The target was an Lrp/AsnC family transcriptional regulator from a Candidatus Bathyarchaeota archaeon.

Target sequence: MTYGCVLINVSNGKVAQVLEKVKKIDGVIDAFECFGRFDIVVLIQTSDISELAMLTAEINSIDGVDKTETLVAS

Starting nanobody (VHH), numbered sequentially: QVQLVESGGGMVQPGGSLRLSCAASGFSISSYIMSWVRRAPGKGPEWVSTILDEDDYTNYADSVKGRFTISRDNAKNTLYLQMNSLKPEDTALYYCAALSLTETEFHWGQGTQVTVSS

Here is the predicted structure of the unmutated complex.
């Protein structure tokens, strides 16, 4: 079992739309707005690192997502 | 060297209370977003509560609002979850998680078991 976190920067005005879409992705525990270097934090659980990478790619493909950074739990 | 260690789990009757602790070492929780996440038998993980690093803003899953309280003691470097009015549905392995947006670090504990049964 793999726990991860995806940090997302979104285009101006797109936070609500991206947040809504991300919450619907299988493997996402929850997601919420944050302030500072990133706009959205996504908490994720997958069976392995390969699935986490595929889920990250899915998030990157969402209209309005500018940048992501994926962290694997240590 | 970084470690999160949860404790305080156990068996309790419905309607009872427990207080979970998450002791952190290797970093200061005062600069981290801290969360509780739980995993019930046969289910995927469910977010429970988050406390922000700046103003102690807290947020809760609808299923626990009014019953659970997240808090922290920065001097003891420890996160807490006060769980009241416990239900059988609260039976799960409870993990704490720590996220730093500035250091881009994410840490996850080993979990503590909570069992609510009559």
């Amino acid at each position: 079992m793999t726990y991860g976190c995806v940090l997302i920067n979104v285009s101006n005005g797109k936070v609500a739309q991206v947040l809504e879409k991300v919450k619907k992705i299988d493997g996402v525990i929850d997601a919420f707005e944050c302030f500072g270097r990133f706009d959205i934090v996504v908490l994720i659980q997958t069976s392995d690192i390969s699935e986490l990478a595929m889920l990250t790619a899915e998030i990157n493909s969402i209209d309005g997502v500018d940048k992501t950074e994926t962290l694997v739990a240590s | 060297q970084v470690q999160l260690v949860e404790s305080g789990g156990g068996m309790v009757q419905p309607g009872g209370s427990l207080r979970l602790s998450c002791a952190a070492s290797g970093f200061s929780i005062s600069s981290y977003i801290m969360s509780w996440v739980r995993r019930a038998p046969g289910k995927g993980p469910e977010w429970v509560s988050t406390i922000l690093d700046e103003d102690d803003y807290t947020n809760y899953a609808d299923s626990v609002k009014g019953r659970f309280t997240i808090s922290r003691d920065n001097a003891k470097n420890t996160l807490y979850l006060q769980m009241n009015s416990l239900k059988p549905e609260d039976t799960a392995l409870y993990y704490c998680a720590a996220l730093s947006l500035t250091e881009t670090e994410f840490h996850w504990g080993q979990g503590t078991q909570v069992t609510v049964s009559s």

All structures and binding outcomes described here were computational predictions, and none was measured experimentally.

## Trial 1: position 106

The mutation p.Phe106Val, in CDR3 of the binder, was expected to reduce affinity relative to the starting design, which served as the reference. It replaced an aromatic ring with a small branched side chain. Neither design could be placed reliably on the target, so contacts could not explain the decline.

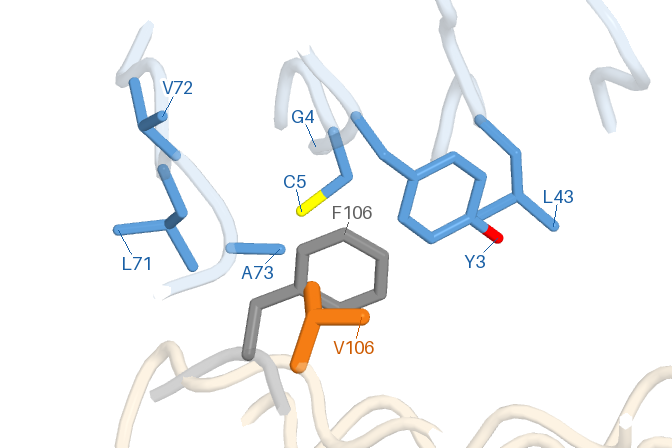
The p.Phe106Val site, with the old side chain in gray, the new one in orange and target residues, including Cys5, Leu43 and Leu71, in blue. Each close-up shows one of several predicted models, with close polar atoms joined by dashes; only those that persist from model to model count as bonds in the text.

## Trial 2: position 104

Predicted affinity was essentially unchanged by p.Thr104Asn, an exchange of small polar residues in CDR3. The binding mode remained uncertain with either side chain, and the starting design stayed the reference.

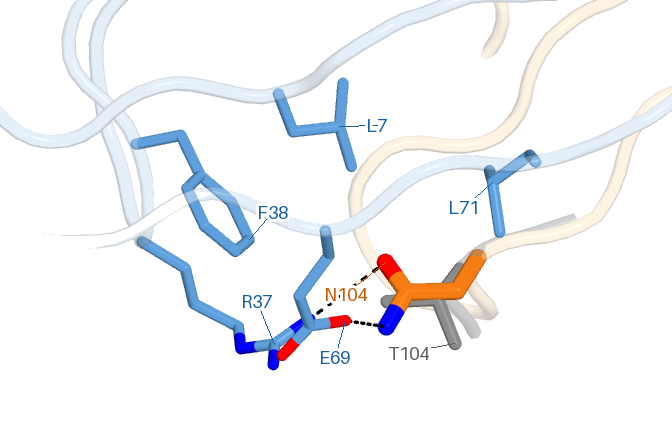
The p.Thr104Asn site with target Arg37, Phe38 and Leu71.

## Trial 3: position 52

In CDR2, p.Leu52Met was expected to enhance affinity, and the mutant became the reference. The model now settled on a credible binding mode, with Met52 resting against target Cys34. Both leucine and methionine are hydrophobic, but the unbranched, more flexible methionine may have fitted this cysteine more readily.

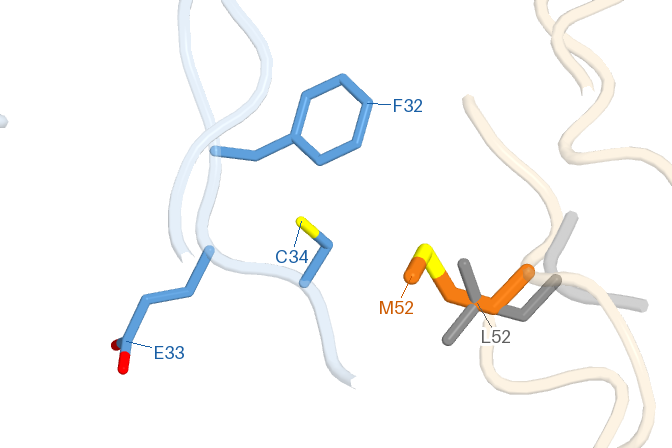
The p.Leu52Met site with target Phe32, Glu33 and Cys34.

## Trial 4: position 106

The CDR3 mutation p.Phe106Met was expected to reduce affinity and was discarded. In the reference, Phe106 lay against target Gly4, Cys5, Leu43, Leu71 and Ala73, while its backbone hydrogen-bonded to target Ser74. With methionine, the binder's placement became uncertain, suggesting that a flexible chain was a poor substitute for a rigid ring on this largely nonpolar surface.

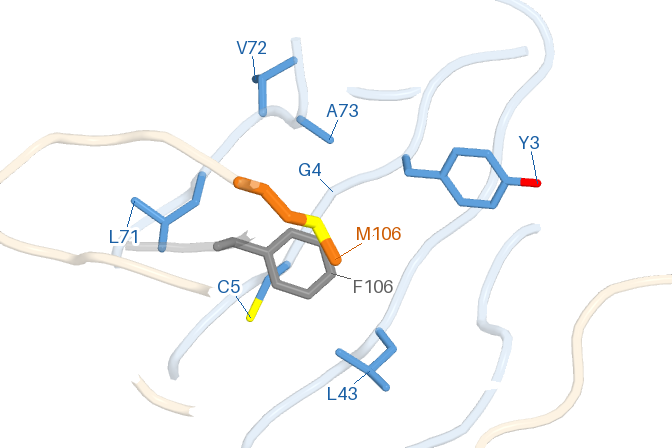
The p.Phe106Met site with target Gly4, Cys5, Leu43 and Leu71.

## Trial 5: position 99

A large reduction in affinity was predicted for p.Leu99His in CDR3, so the reference was retained. Leu99 had contacted Cys5, Leu7 and Val41 on the target's strands, whereas the mutant yielded no dependable complex. This hydrophobic patch probably offered little to compensate for burying a polar imidazole ring.

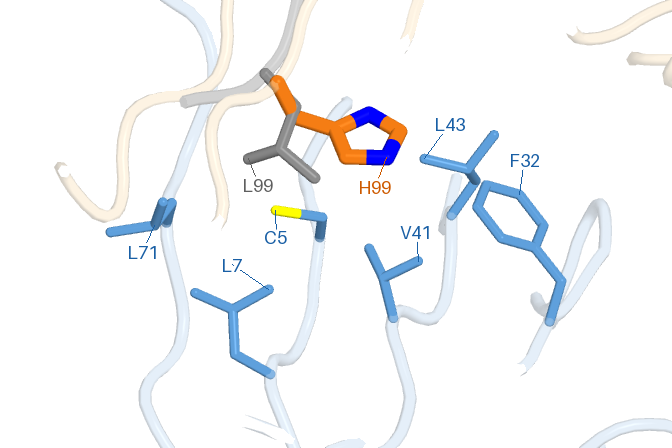
The p.Leu99His site with target Cys5, Leu7 and Val41.

## Trial 6: position 52

The mutation p.Met52Val in CDR2 was expected to reduce affinity sharply, and Met52 was kept. Methionine had touched target Cys34, but valine, like the original leucine, left the binding mode unresolved. Together, these variants suggested that reach and flexibility mattered here beyond hydrophobicity alone.

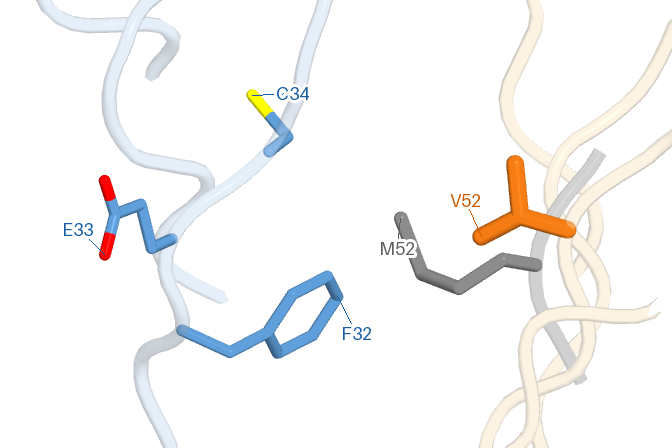
The p.Met52Val site with target Phe32, Glu33 and Cys34.

## Trial 7: position 106

Adding a hydroxyl to the CDR3 ring through p.Phe106Tyr was expected to reduce affinity, and the reference stood. The mutant could not be positioned with confidence. The largely nonpolar surroundings of Phe106, including target Leu43, Leu71 and Ala73, may have lacked either room or a hydrogen-bonding partner for the hydroxyl.

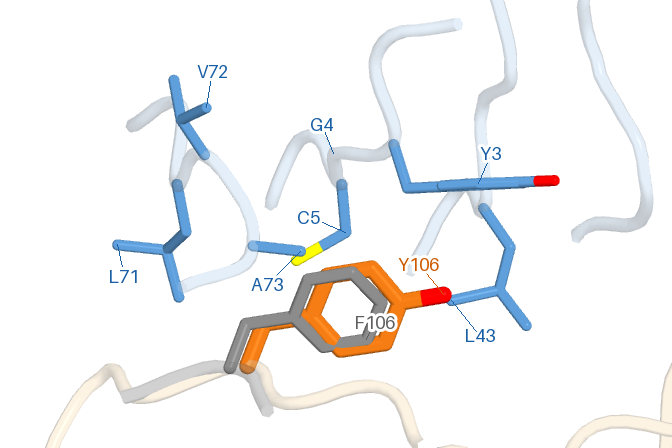
The p.Phe106Tyr site with target Leu43, Leu71 and Ala73.

## Trial 8: position 99

The CDR3 mutation p.Leu99Val was expected to enhance affinity greatly and joined Met52 in the reference. Val99 kept the contact with target Cys5 but gave up those with Leu7 and Val41, and binder Thr104 eased away from target Leu71. These losses did not explain the gain. A compact nonpolar residue may have let the loop sit more comfortably than either leucine or histidine allowed.

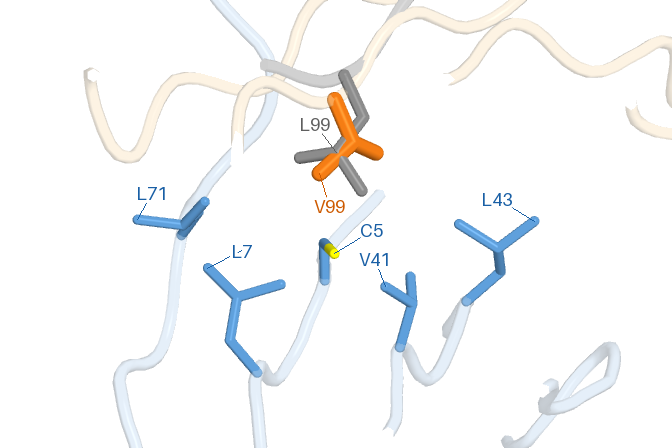
The p.Leu99Val site with target Cys5, Leu7 and Val41.

## Trial 9: position 101

Introducing a charge into CDR3 with p.Leu101Glu was expected to reduce affinity severely, and the mutation was rejected. Leu101 had nestled against target Leu7, Cys34 and Phe38. Glutamate instead lay against Cys34 and Gly36, kept the backbone hydrogen bond to Arg37 and added bonds to the target backbone at Arg37 and Phe38. Binder Met52 also reached target Phe32. These gains apparently could not offset the lost hydrophobic packing and the cost of stripping water from a carboxylate.

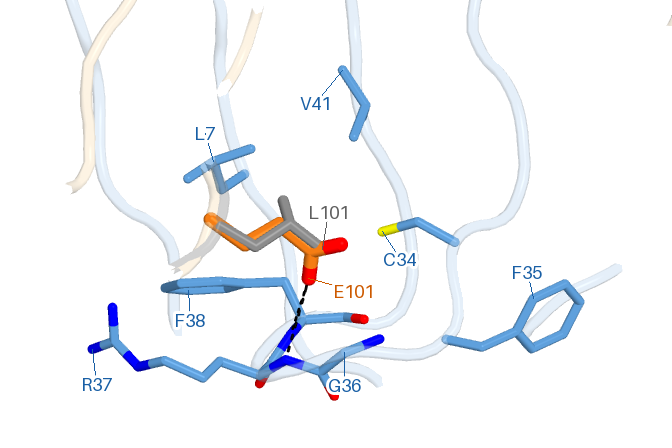
The p.Leu101Glu site with target Cys34, Gly36, Arg37 and Phe38.

## Trial 10: position 50

Reduced affinity was expected from p.Thr50Gln in CDR2, which was not carried forward. Both residues contacted target Phe32, but in the mutant, binder Leu101 lost its packing against target Phe38. The longer glutamine may have shifted the binder enough to disturb CDR3.

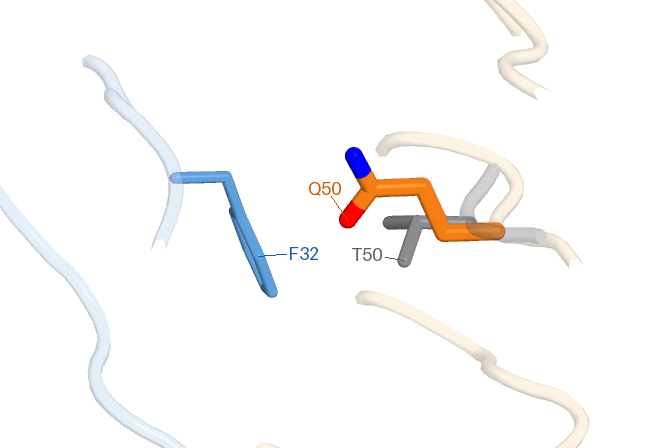
The p.Thr50Gln site with target Phe32.

## Trial 11: position 104

In CDR3, p.Thr104Leu was expected to enhance affinity, and it entered the reference alongside Met52 and Val99. Threonine had only grazed target Leu7, Arg37, Phe38, Glu69 and Leu71, whereas leucine packed against Phe38. Elsewhere, binder Met52 gained contact with target Phe32, and binder Leu101 lost its backbone hydrogen bond to target Arg37. The added nonpolar contact plausibly outweighed that bond.

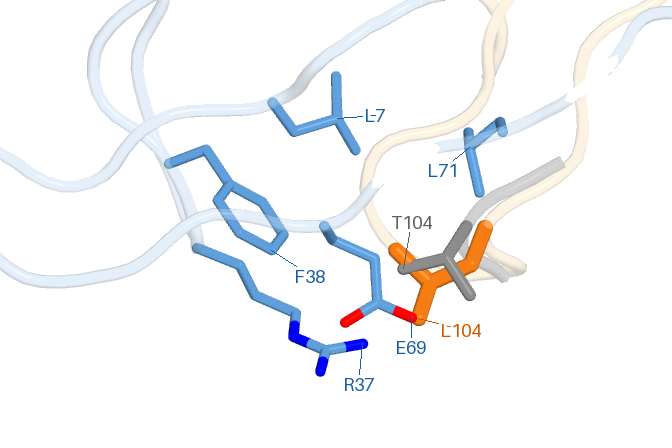
The p.Thr104Leu site with target Arg37, Phe38 and Leu71.

## Trial 12: position 101

The mutation p.Leu101Trp in CDR3 was expected to reduce affinity substantially and was set aside. Tryptophan retained contact with target Leu7 and Phe38 but exchanged Cys34 for Arg37, while binder Leu104 lost its hold on Phe38. The indole was probably too bulky to share this part of the target with Leu104.

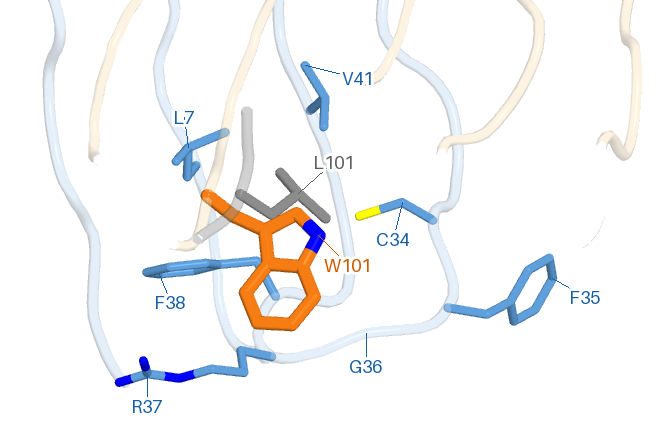
The p.Leu101Trp site with target Leu7, Cys34, Arg37 and Phe38.

## Trial 13: position 105

Predicted affinity was greatly reduced by p.Glu105Tyr in CDR3, leaving the reference in place. Both side chains merely brushed target Leu71, so the contacts did not account for the result. Loss of the negative charge or the added aromatic bulk may have affected the loop itself.

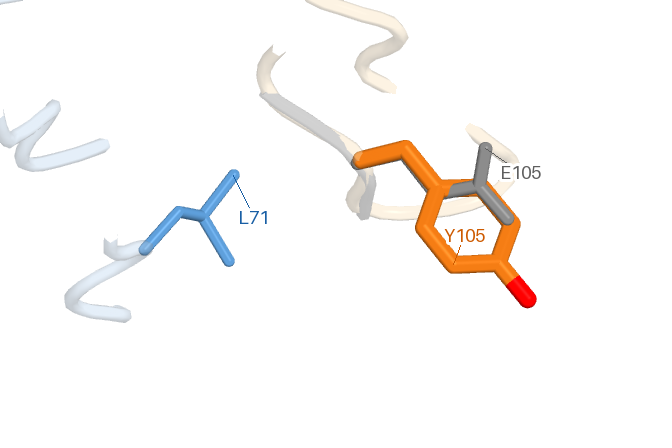
The p.Glu105Tyr site with target Leu71.

## Trial 14: position 106

Applied to the current reference, p.Phe106Val was expected to reduce affinity markedly and was not adopted. Valine still met target Gly4, Cys5, Leu71 and Ala73 and added Val72, but lost Tyr3, Leu43 and the main-chain hydrogen bond with Ser74. Binder Leu101 also parted from target Phe38. New contacts from binder Val37, Val99 and Leu104 to target Ile29, Val41 and Arg37, respectively, suggested that the interface had rearranged without making up for the missing ring.

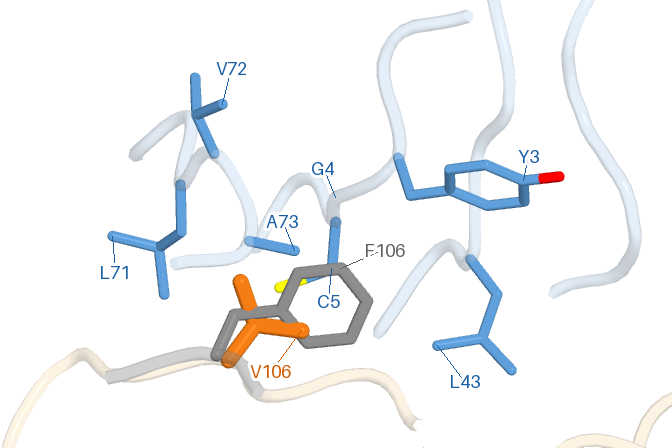
The p.Phe106Val site with target Tyr3, Leu43, Leu71 and Val72.

## Trial 15: position 106

With p.Phe106Leu, affinity was expected to be reduced, so Phe106 remained in CDR3. Leucine preserved contact with target Gly4, Cys5, Leu71 and Ala73 but, like valine, lost Tyr3, Leu43 and the backbone bond with Ser74. Binder His107 no longer hydrogen-bonded to Ser74, and binder Leu101 separated from target Phe38. An aliphatic side chain seemed unable to span the surface covered by the phenyl ring.

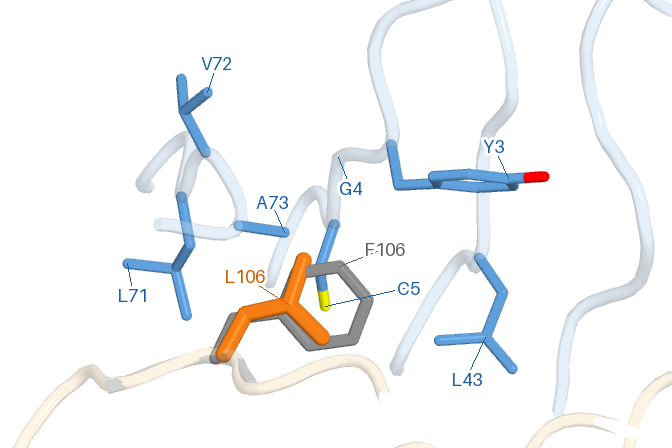
The p.Phe106Leu site with target Tyr3, Cys5, Leu43 and Leu71.

## Trial 16: position 31

The CDR1 mutation p.Ser31Asp was expected to leave affinity about the same, and the reference kept serine. Neither residue made a persistent contact with the target, which probably explained why the added charge was tolerated.

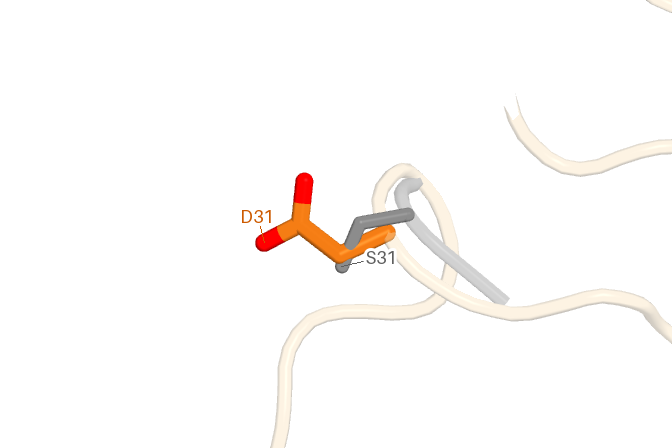
The p.Ser31Asp site, with no target residue near enough to be drawn.

## Trial 17: position 104

Removing a CDR3 side chain through p.Leu104Gly was expected to reduce affinity strongly, and Leu104 was retained. Glycine only skimmed target Leu71, and neither it nor binder Leu101 packed against target Phe38, although Leu101 regained its backbone hydrogen bond to target Arg37. Uncovering Phe38, perhaps together with greater loop flexibility, was the likely cause.

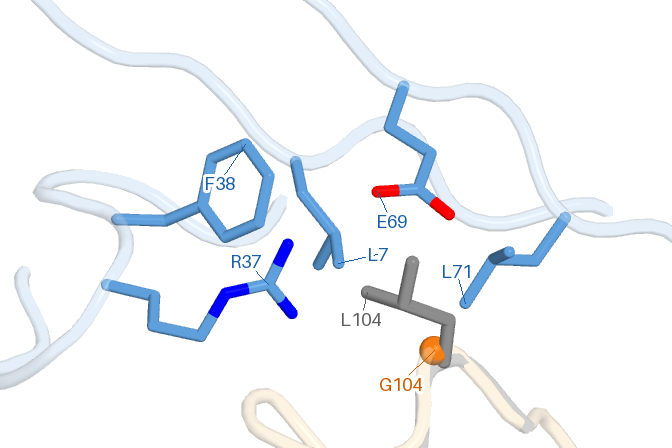
The p.Leu104Gly site with target Arg37, Phe38 and Leu71.

## Trial 18: position 105

No appreciable change in affinity was expected from p.Glu105Asp in CDR3, and the reference was not replaced. Aspartate, like glutamate, made only glancing contact with target Leu71, while binder Leu101 recovered its backbone hydrogen bond to target Arg37. Set beside the tyrosine result, this suggested that an acidic residue of either length suited the position.

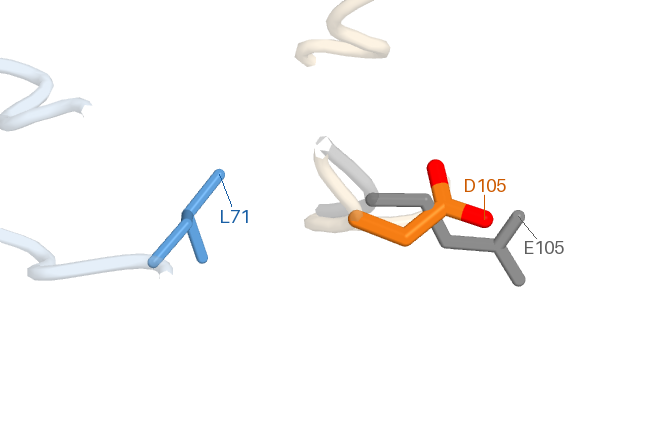
The p.Glu105Asp site with target Leu71.

## The resulting design and the target's preferences

The best design overall carried p.Leu52Met/p.Leu99Val/p.Thr104Leu. Its interface was modelled with confidence, and its expected affinity was greatly enhanced over that of the starting nanobody.

Final sequence: QVQLVESGGGMVQPGGSLRLSCAASGFSISSYIMSWVRRAPGKGPEWVSTIMDEDDYTNYADSVKGRFTISRDNAKNTLYLQMNSLKPEDTALYYCAAVSLTELEFHWGQGTQVTVSS

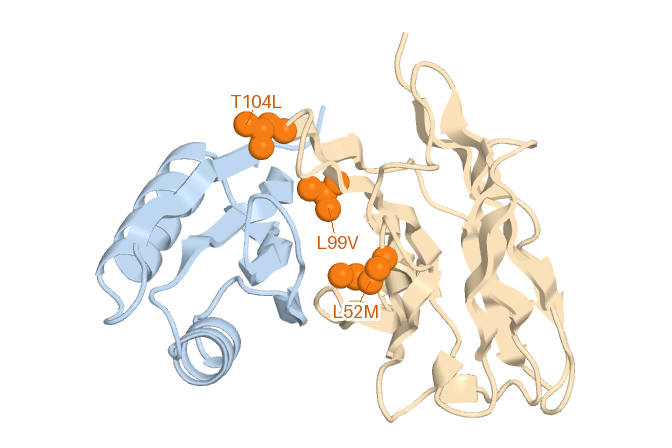
The final complex, with the target in pale blue, the binder in pale orange and the side chains changed by p.Leu52Met/p.Leu99Val/p.Thr104Leu as orange spheres.

Part of the modelled interface came from positions that were never varied, so their preferences remained untested. Binder Ile33 contacted target Phe32, and binder His107 hydrogen-bonded to target Ser74. From the framework, Arg39 hydrogen-bonded to target Tyr3 and Gln45, Pro45 lay against target Ile29 and Gln45, Trp47 against target Asp30, and Trp108 against target Tyr3 and Ile29.

The predictions favored nonpolar side chains closely matched in size to the target's strands and adjoining loop. In the binder, this meant phenylalanine at 106 to span the surface around target Tyr3, Leu43 and Leu71, a compact valine at 99 against target Cys5, and leucines at 101 and 104 sharing target Phe38. In CDR2, they favored a flexible methionine at 52 against target Phe32 and Cys34, and the short threonine over glutamine at 50. Either acidic residue served at 105, where tyrosine fared poorly. They disfavored every tested replacement of Phe106, branched residues at 52, histidine at 99, glutamate or tryptophan at 101 and glycine at 104, as well as hydrogen bonds gained at the expense of packing around target Phe38.